Side-chain swaps in a minibinder against DnaJ

The target is the bacterial molecular chaperone DnaJ: MNQPQIQYAYPVDWPIGRKKEGGRKQALWKSGGSRLNWDQAVGRLREQVNAITRPGQQWRATELTLSTNFELRADGRPRRDRGRPIDQAVAFFFELDGTPHALACDRFDRIEDNIAAIAAHIEALRGQERWGVADIKQAFAGHAALPAPEQWWQVLGVSPNATPDEIDRAYRAKAKDAHPDRASGSHDAMARLNRAYEEGKRR

The starting binder, our first baseline: NRERVRRLKNKIERLLAQSAVLKREGNPFARAYYVFALAVYRELKEVVAGDGRYDGVIDDLKRQFRAVGFPAHHAQLDA

Backbone model:
């Protein structure tokens, strides 16, 4: 079986139940005295996820998908030549023995550091298995993929990189239909829209 | 190549069917399966490169990808 390759998705699909932190911290991840670049961060992730093995199965983790807010090129690779996304959250999806799992990070202000944090998390979980504390499948059980809460840009129907003006226009258009007085509206629909608007403007 | 094309096509269709189900349920893995289907689709396009007999297969798969509907990824269909 060939080594699984990381595929890329856009926009980020944030796992349900994981609290967003908003990218406010600087990480200490370094290579050669410099902050990590993209290739170094993804390389760390690839190394850790591909090190999940067992007797008779070299590649236990499959369907490797890195979800980011970089738009994609036609070849499926992240378009990194148009500046950095406002929201530098990442989510990493994979199957482990046929069971889907997701890890996510938005703690740090650079996407590379959020990727490295996920790699470090995998390393720690692998360490638990080496020491006999837990089977790695059980260690990942709390990271099973769940239906995502709708992201603010999905609720508004805009790009995750939408400008404030685009966010305002989308909000106003959808607010007409979400109002509780409308047949299609409800109190919950309006509340959902307001939360998405506030989150999008805070970017 | 005919048997390999058939296997790749069937794999793409299974992944897209699963993506569609998960998308209706709001499951974030919907996009992951869609993206993996695109990886298989790129392999299939390499296998059939220069062979017009498979244009109908490719066109049918493009329709299936678009029916599931992750527009941010649709440029990859024509690459």

Nothing here is measured: every structure and every effect on binding is a model's prediction.

1. Gln76, in the binder's fourth helix, rests against the target's Ala74 and Gly76. Would Gln76→Met make the complex more or less stable? Result: Less stable, by prediction. Methionine keeps only the Gly76 contact, and the binder's Val35 and His73 lose touch with the target's Tyr8 and Tyr10. This loop may offer too little shelter for a greasy side chain.

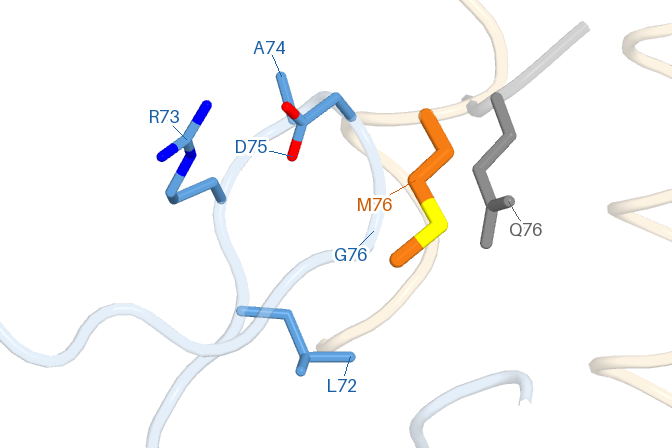
Gln76→Met beside target residues Leu72 to Gly76, with the old side chain gray, the new one orange and the target's residues blue. In every panel, a dashed line is a polar contact in that particular model; the text follows the consensus of the predictions, so the two can differ.

2. Phe36, in the binder's second helix, lies against the target's Glu63. Does Phe36→Arg tend to improve or spoil binding? Result: It is predicted to improve it greatly, and this mutant becomes the baseline. Arginine forms salt bridges with the target's Glu63 and Glu95, although the binder's Tyr33 lets go of Glu95. A positive charge probably suits this acidic patch far better than an aromatic ring.

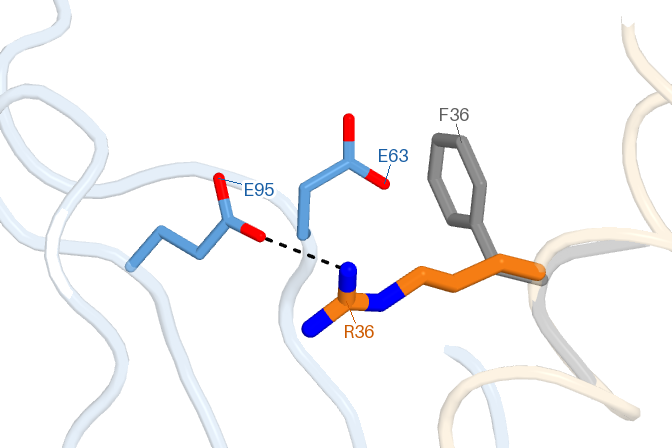
Phe36→Arg with target Glu63 and Glu95, the old binder overlaid on the new pose.

3. Ala17, in the binder's first helix, nestles against the target's Trp153 and Pro160. Following Ala17→Asp, how does the binder compare with the baseline? Result: It is predicted to bind far worse. Aspartate finds no lasting partner, and the binder's Phe29 loses the target's Ala102. Putting a charge against two largely nonpolar rings likely costs water contacts with nothing in return.

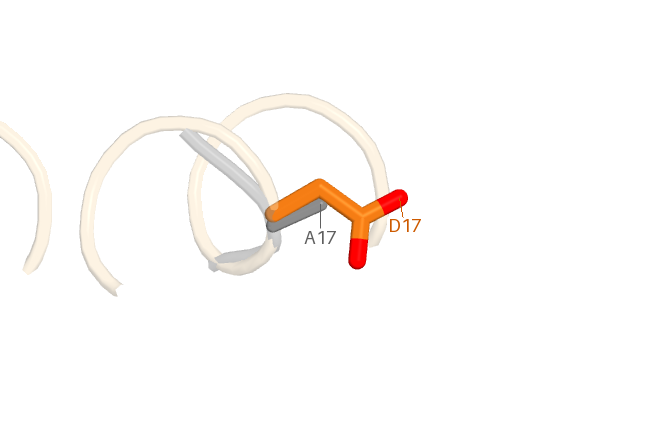
Ala17→Asp, the old binder overlaid on the new pose, with no target residues drawn.

4. Glu13, in the same binder helix, hydrogen-bonds to the target's Ser159 and Asn161. Would Glu13→Arg be expected to raise or lower binding? Result: Lower it, most likely. Arginine makes no stable contact, and the binder's Arg36 loses its salt bridge to the target's Glu95. The site seems to want a hydrogen-bond acceptor, whereas arginine's side chain is a donor.

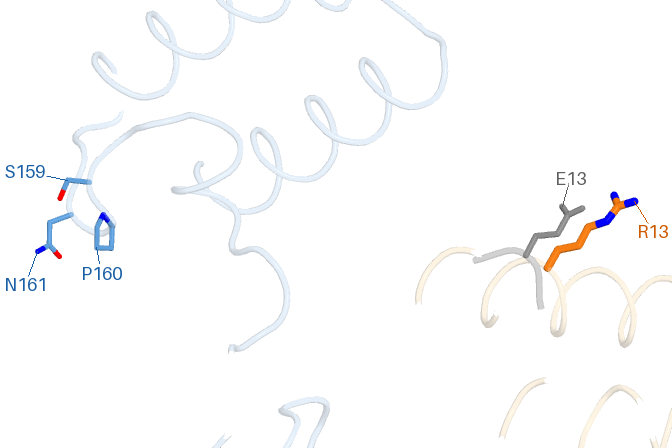
Glu13→Arg beside target Ser159, Pro160 and Asn161.

5. Arg31, in the binder's second helix, lies along the target's Ala9, Tyr10, Pro11 and Asp13, hydrogen-bonding to the Pro11 backbone and pairing with Asp13's charge. True or false: Arg31→Tyr strengthens binding. Result: False; predicted binding gets far weaker. The mutant cannot be placed on the target with confidence, so there are no new contacts to read. Perhaps a rigid ring cannot reach the polar partners that a flexible chain can.

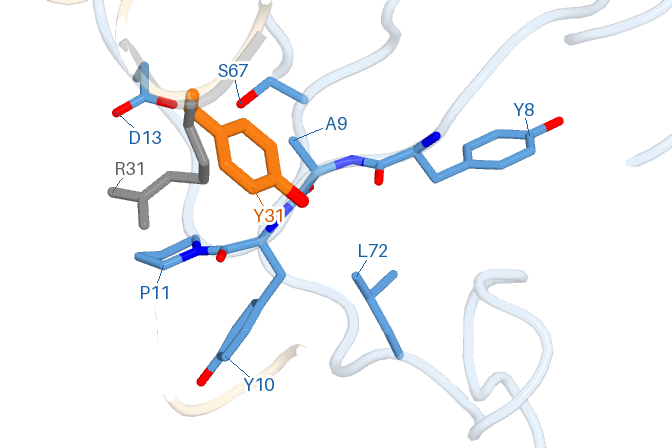
Arg31→Tyr overlaid on the baseline's pose, near target Tyr8 to Pro11, Asp13, Ser67 and Leu72.

6. Glu25, in the binder's first helix, only grazes the target's Pro149. Does Glu25→Phe improve binding, or is it a liability? Result: It's a predicted liability. Phenylalanine does settle against Pro149, so the contacts do not explain the loss. An added contact need not be a gain.

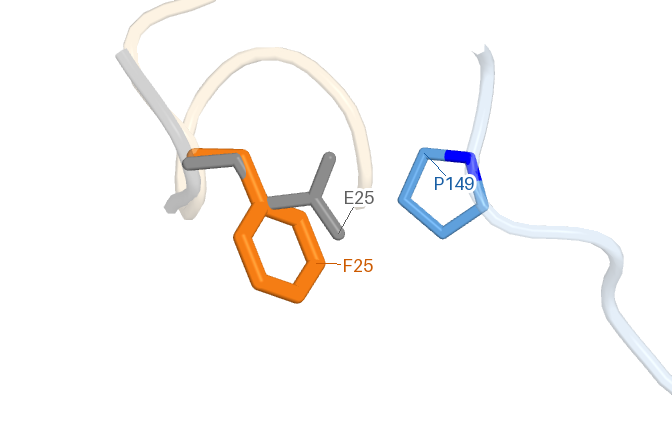
Glu25→Phe beside target Pro149.

7. Val21, also in the binder's first helix, touches the target's Gln151. With Val21→Leu, would the complex be more or less stable? Result: About equally stable in the model, so valine stays. Leucine meets the same Gln151, and its extra carbon apparently finds nothing more to do.

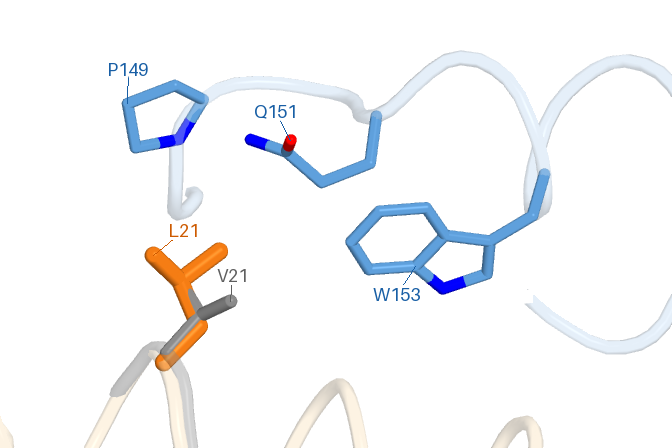
Val21→Leu near target Pro149, Gln151 and Trp153.

8. Ala32, in the binder's second helix, faces the target's strands and touches Thr65 and Phe93. Can you tell whether Ala32→Trp tends to improve or spoil binding? Result: It tends to improve predicted binding, and joins Arg36 in the baseline. Tryptophan keeps both contacts, adds the target's Glu63, Phe94, Glu95 and Pro100, and hydrogen-bonds to the Glu63 backbone. The binder's Arg36 no longer lies against Glu95, but the large ring probably more than compensates by covering surface that alanine left bare.

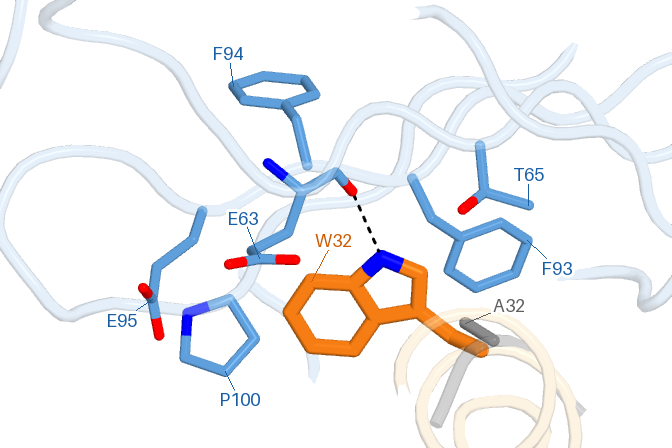
Ala32→Trp among target Glu63, Thr65, Phe93, Phe94, Glu95 and Pro100.

9. The binder's Arg31 now hydrogen-bonds to the backbone of the target's Tyr10 and keeps its salt bridge to Asp13. Following Arg31→Ile, how does the mutant compare with the baseline? Result: It binds worse in the model. Isoleucine touches only the target's Phe93, abandoning the stretch from Ala9 to Asp13. One nonpolar contact seems a poor trade for those polar bonds.

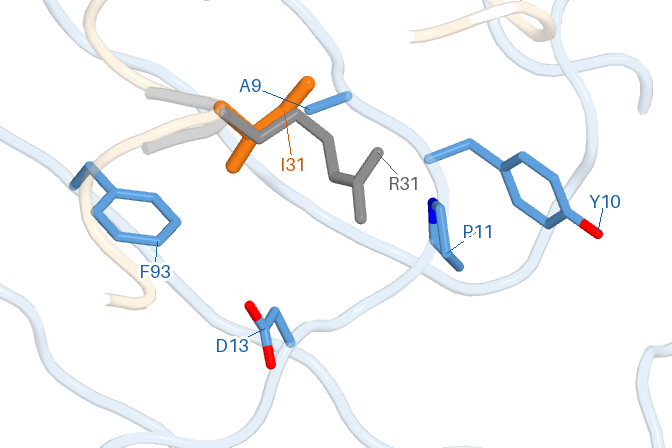
Arg31→Ile with target Ala9, Tyr10, Pro11, Asp13 and Phe93.

10. His73, in the binder's fourth helix, sits against the target's Ala9 and Leu72. Should we expect His73→Ile to raise or lower binding? Result: Lower it sharply, the model predicts. Isoleucine holds no persistent contact, the binder's Ala75 leaves the target's Ala74, and Arg31 loses its hydrogen bond to the target's Tyr10. Both of histidine's partners are nonpolar, so its flat shape may matter more than greasiness.

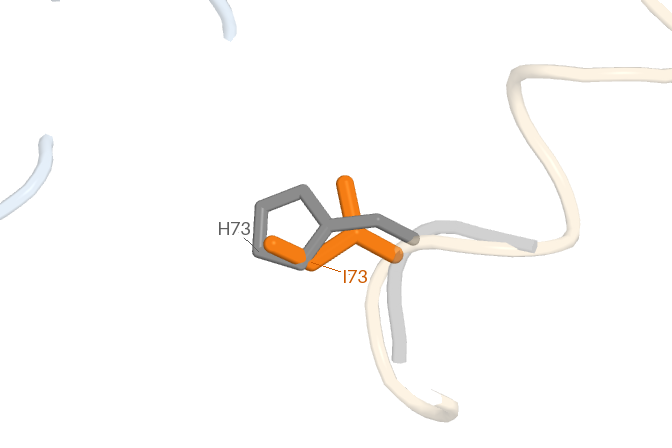
His73→Ile, the old binder overlaid on the new pose, with no target residues drawn.

11. Return to the binder's Arg31, bonded to the target's Tyr10 backbone and Asp13. True or false: Arg31→Gln strengthens binding. Result: False; predicted binding is essentially unchanged, and arginine stays. Glutamine touches Ala9 and hydrogen-bonds to Asp13 and to the backbones of Tyr10 and Pro11. Set beside tyrosine and isoleucine, this suggests that the position needs a flexible hydrogen-bond donor, with the charge optional.

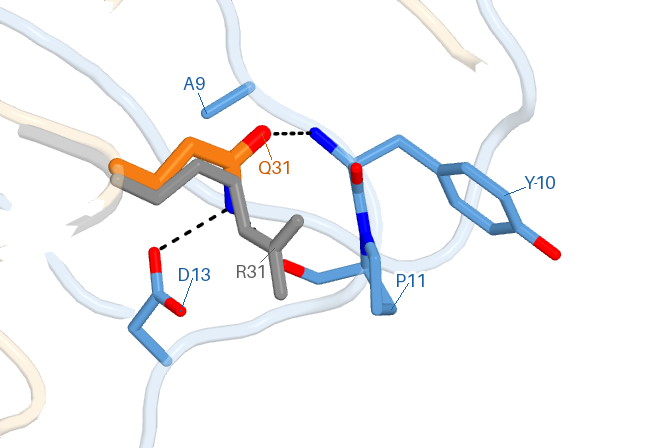
Arg31→Gln with target Ala9, Tyr10, Pro11 and Asp13.

12. The binder's Glu25 still just brushes the target's Pro149. Is Glu25→Ala an improvement or a liability? Result: Neither; it is predicted to be neutral, and the baseline stands. Alanine has no regular contact with the target. Glutamate therefore seems to contribute little, and phenylalanine's penalty probably came from adding the ring more than from removing the acid.

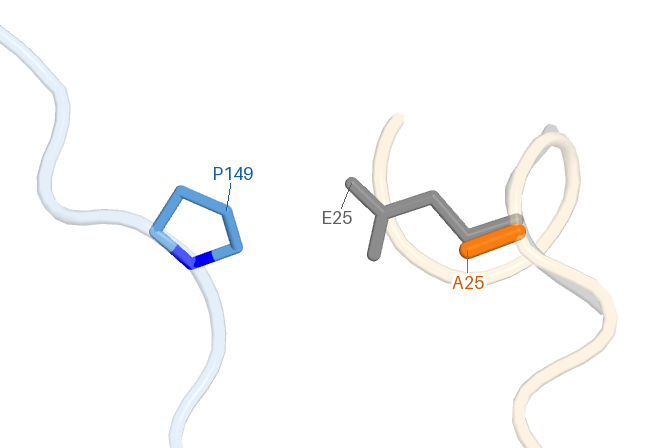
Glu25→Ala beside target Pro149.

13. The binder's Trp32 spans the target's Glu63, Thr65, Phe93 to Glu95 and Pro100. Would Trp32→Ile leave the complex more or less stable? Result: Less stable, as computed. Isoleucine reaches only Thr65 and Phe93, as alanine did, and the binder's Phe29 loses the target's His101 and Ala102. Being nonpolar appears insufficient: tryptophan's breadth, its hydrogen bond, or both likely account for its advantage.

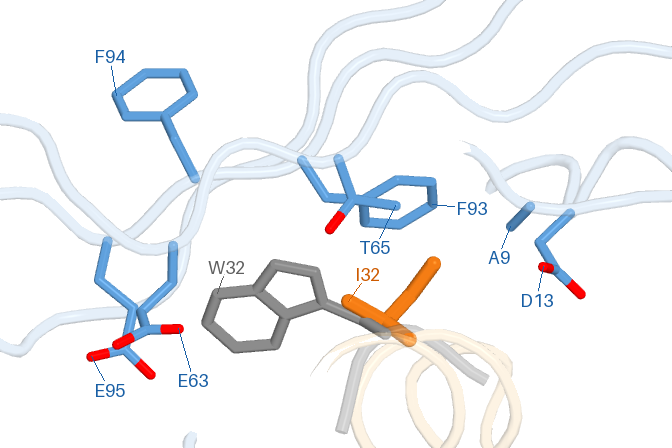
Trp32→Ile with target Ala9, Asp13, Glu63, Thr65 and Phe93 to Glu95.

14. Gln18, in the binder's first helix, makes only glancing contact with the target's Ala148, Pro149, Gln151, Trp153 and Gln154. Will Gln18→Lys improve or spoil binding? Result: It is predicted to spoil it badly. The binder docks differently, with lysine forming a salt bridge to the target's Glu95. The new charge may favor a poorer arrangement, though glutamine's faint contacts do not explain so large a loss.

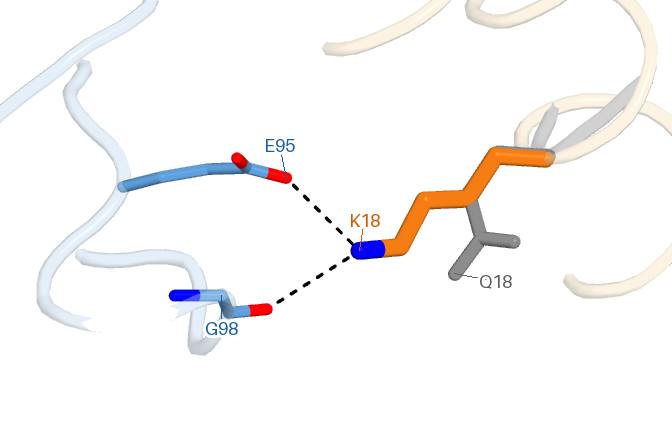
Gln18→Lys with target Glu95 and Gly98, the old binder overlaid on the new pose.

15. The binder's Arg36 lies against the target's Glu63 and forms a salt bridge with it. Following Arg36→His, how does the mutant compare with the baseline? Result: Its predicted binding is far worse. The pose changes, and histidine touches the target's Gln7 and Glu63 and hydrogen-bonds to Glu63 and Thr65. Shorter and mostly uncharged, it probably shares phenylalanine's shortcoming of offering no dependable salt bridge.

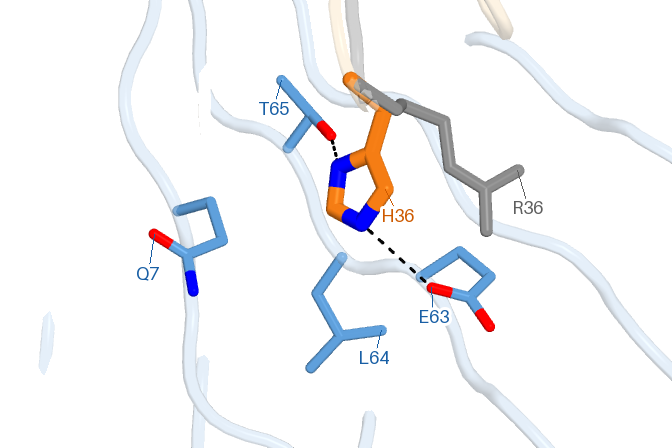
Arg36→His with target Gln7, Glu63, Leu64 and Thr65, the old binder overlaid on the new pose.

The best design carries Ala32→Trp + Phe36→Arg and is predicted to bind far better than the start, with a confidently modelled interface: NRERVRRLKNKIERLLAQSAVLKREGNPFARWYYVRALAVYRELKEVVAGDGRYDGVIDDLKRQFRAVGFPAHHAQLDA

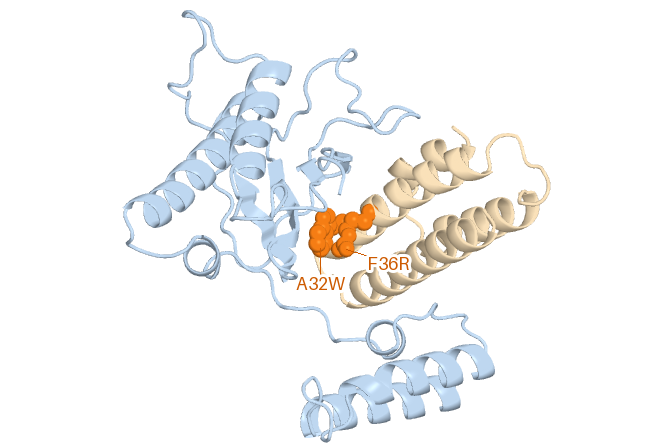
The whole final complex, with the target pale blue, the binder pale orange and the side chains changed from the start as orange spheres.

So what does this target want? In the binder's second helix, the predictions favor a long positive side chain at 36 for the target's Glu63, a broad tryptophan at 32 over the strands around Phe93, and a flexible donor, arginine or glutamine, at 31 for the loop from Tyr10 to Asp13. In the first helix, they favor an acceptor such as glutamate at 13 and a small nonpolar residue at 17, against the target's Trp153 and Pro160. In the fourth, they favor keeping His73 and Gln76.

Binder position 21 tolerates valine or leucine, and 25 glutamate or alanine. The predictions argue against aspartate at 17, a positive charge at 13 or 18, phenylalanine at 25, tyrosine at 31, phenylalanine or histidine at 36, methionine at 76, and isoleucine at 31, 32 or 73.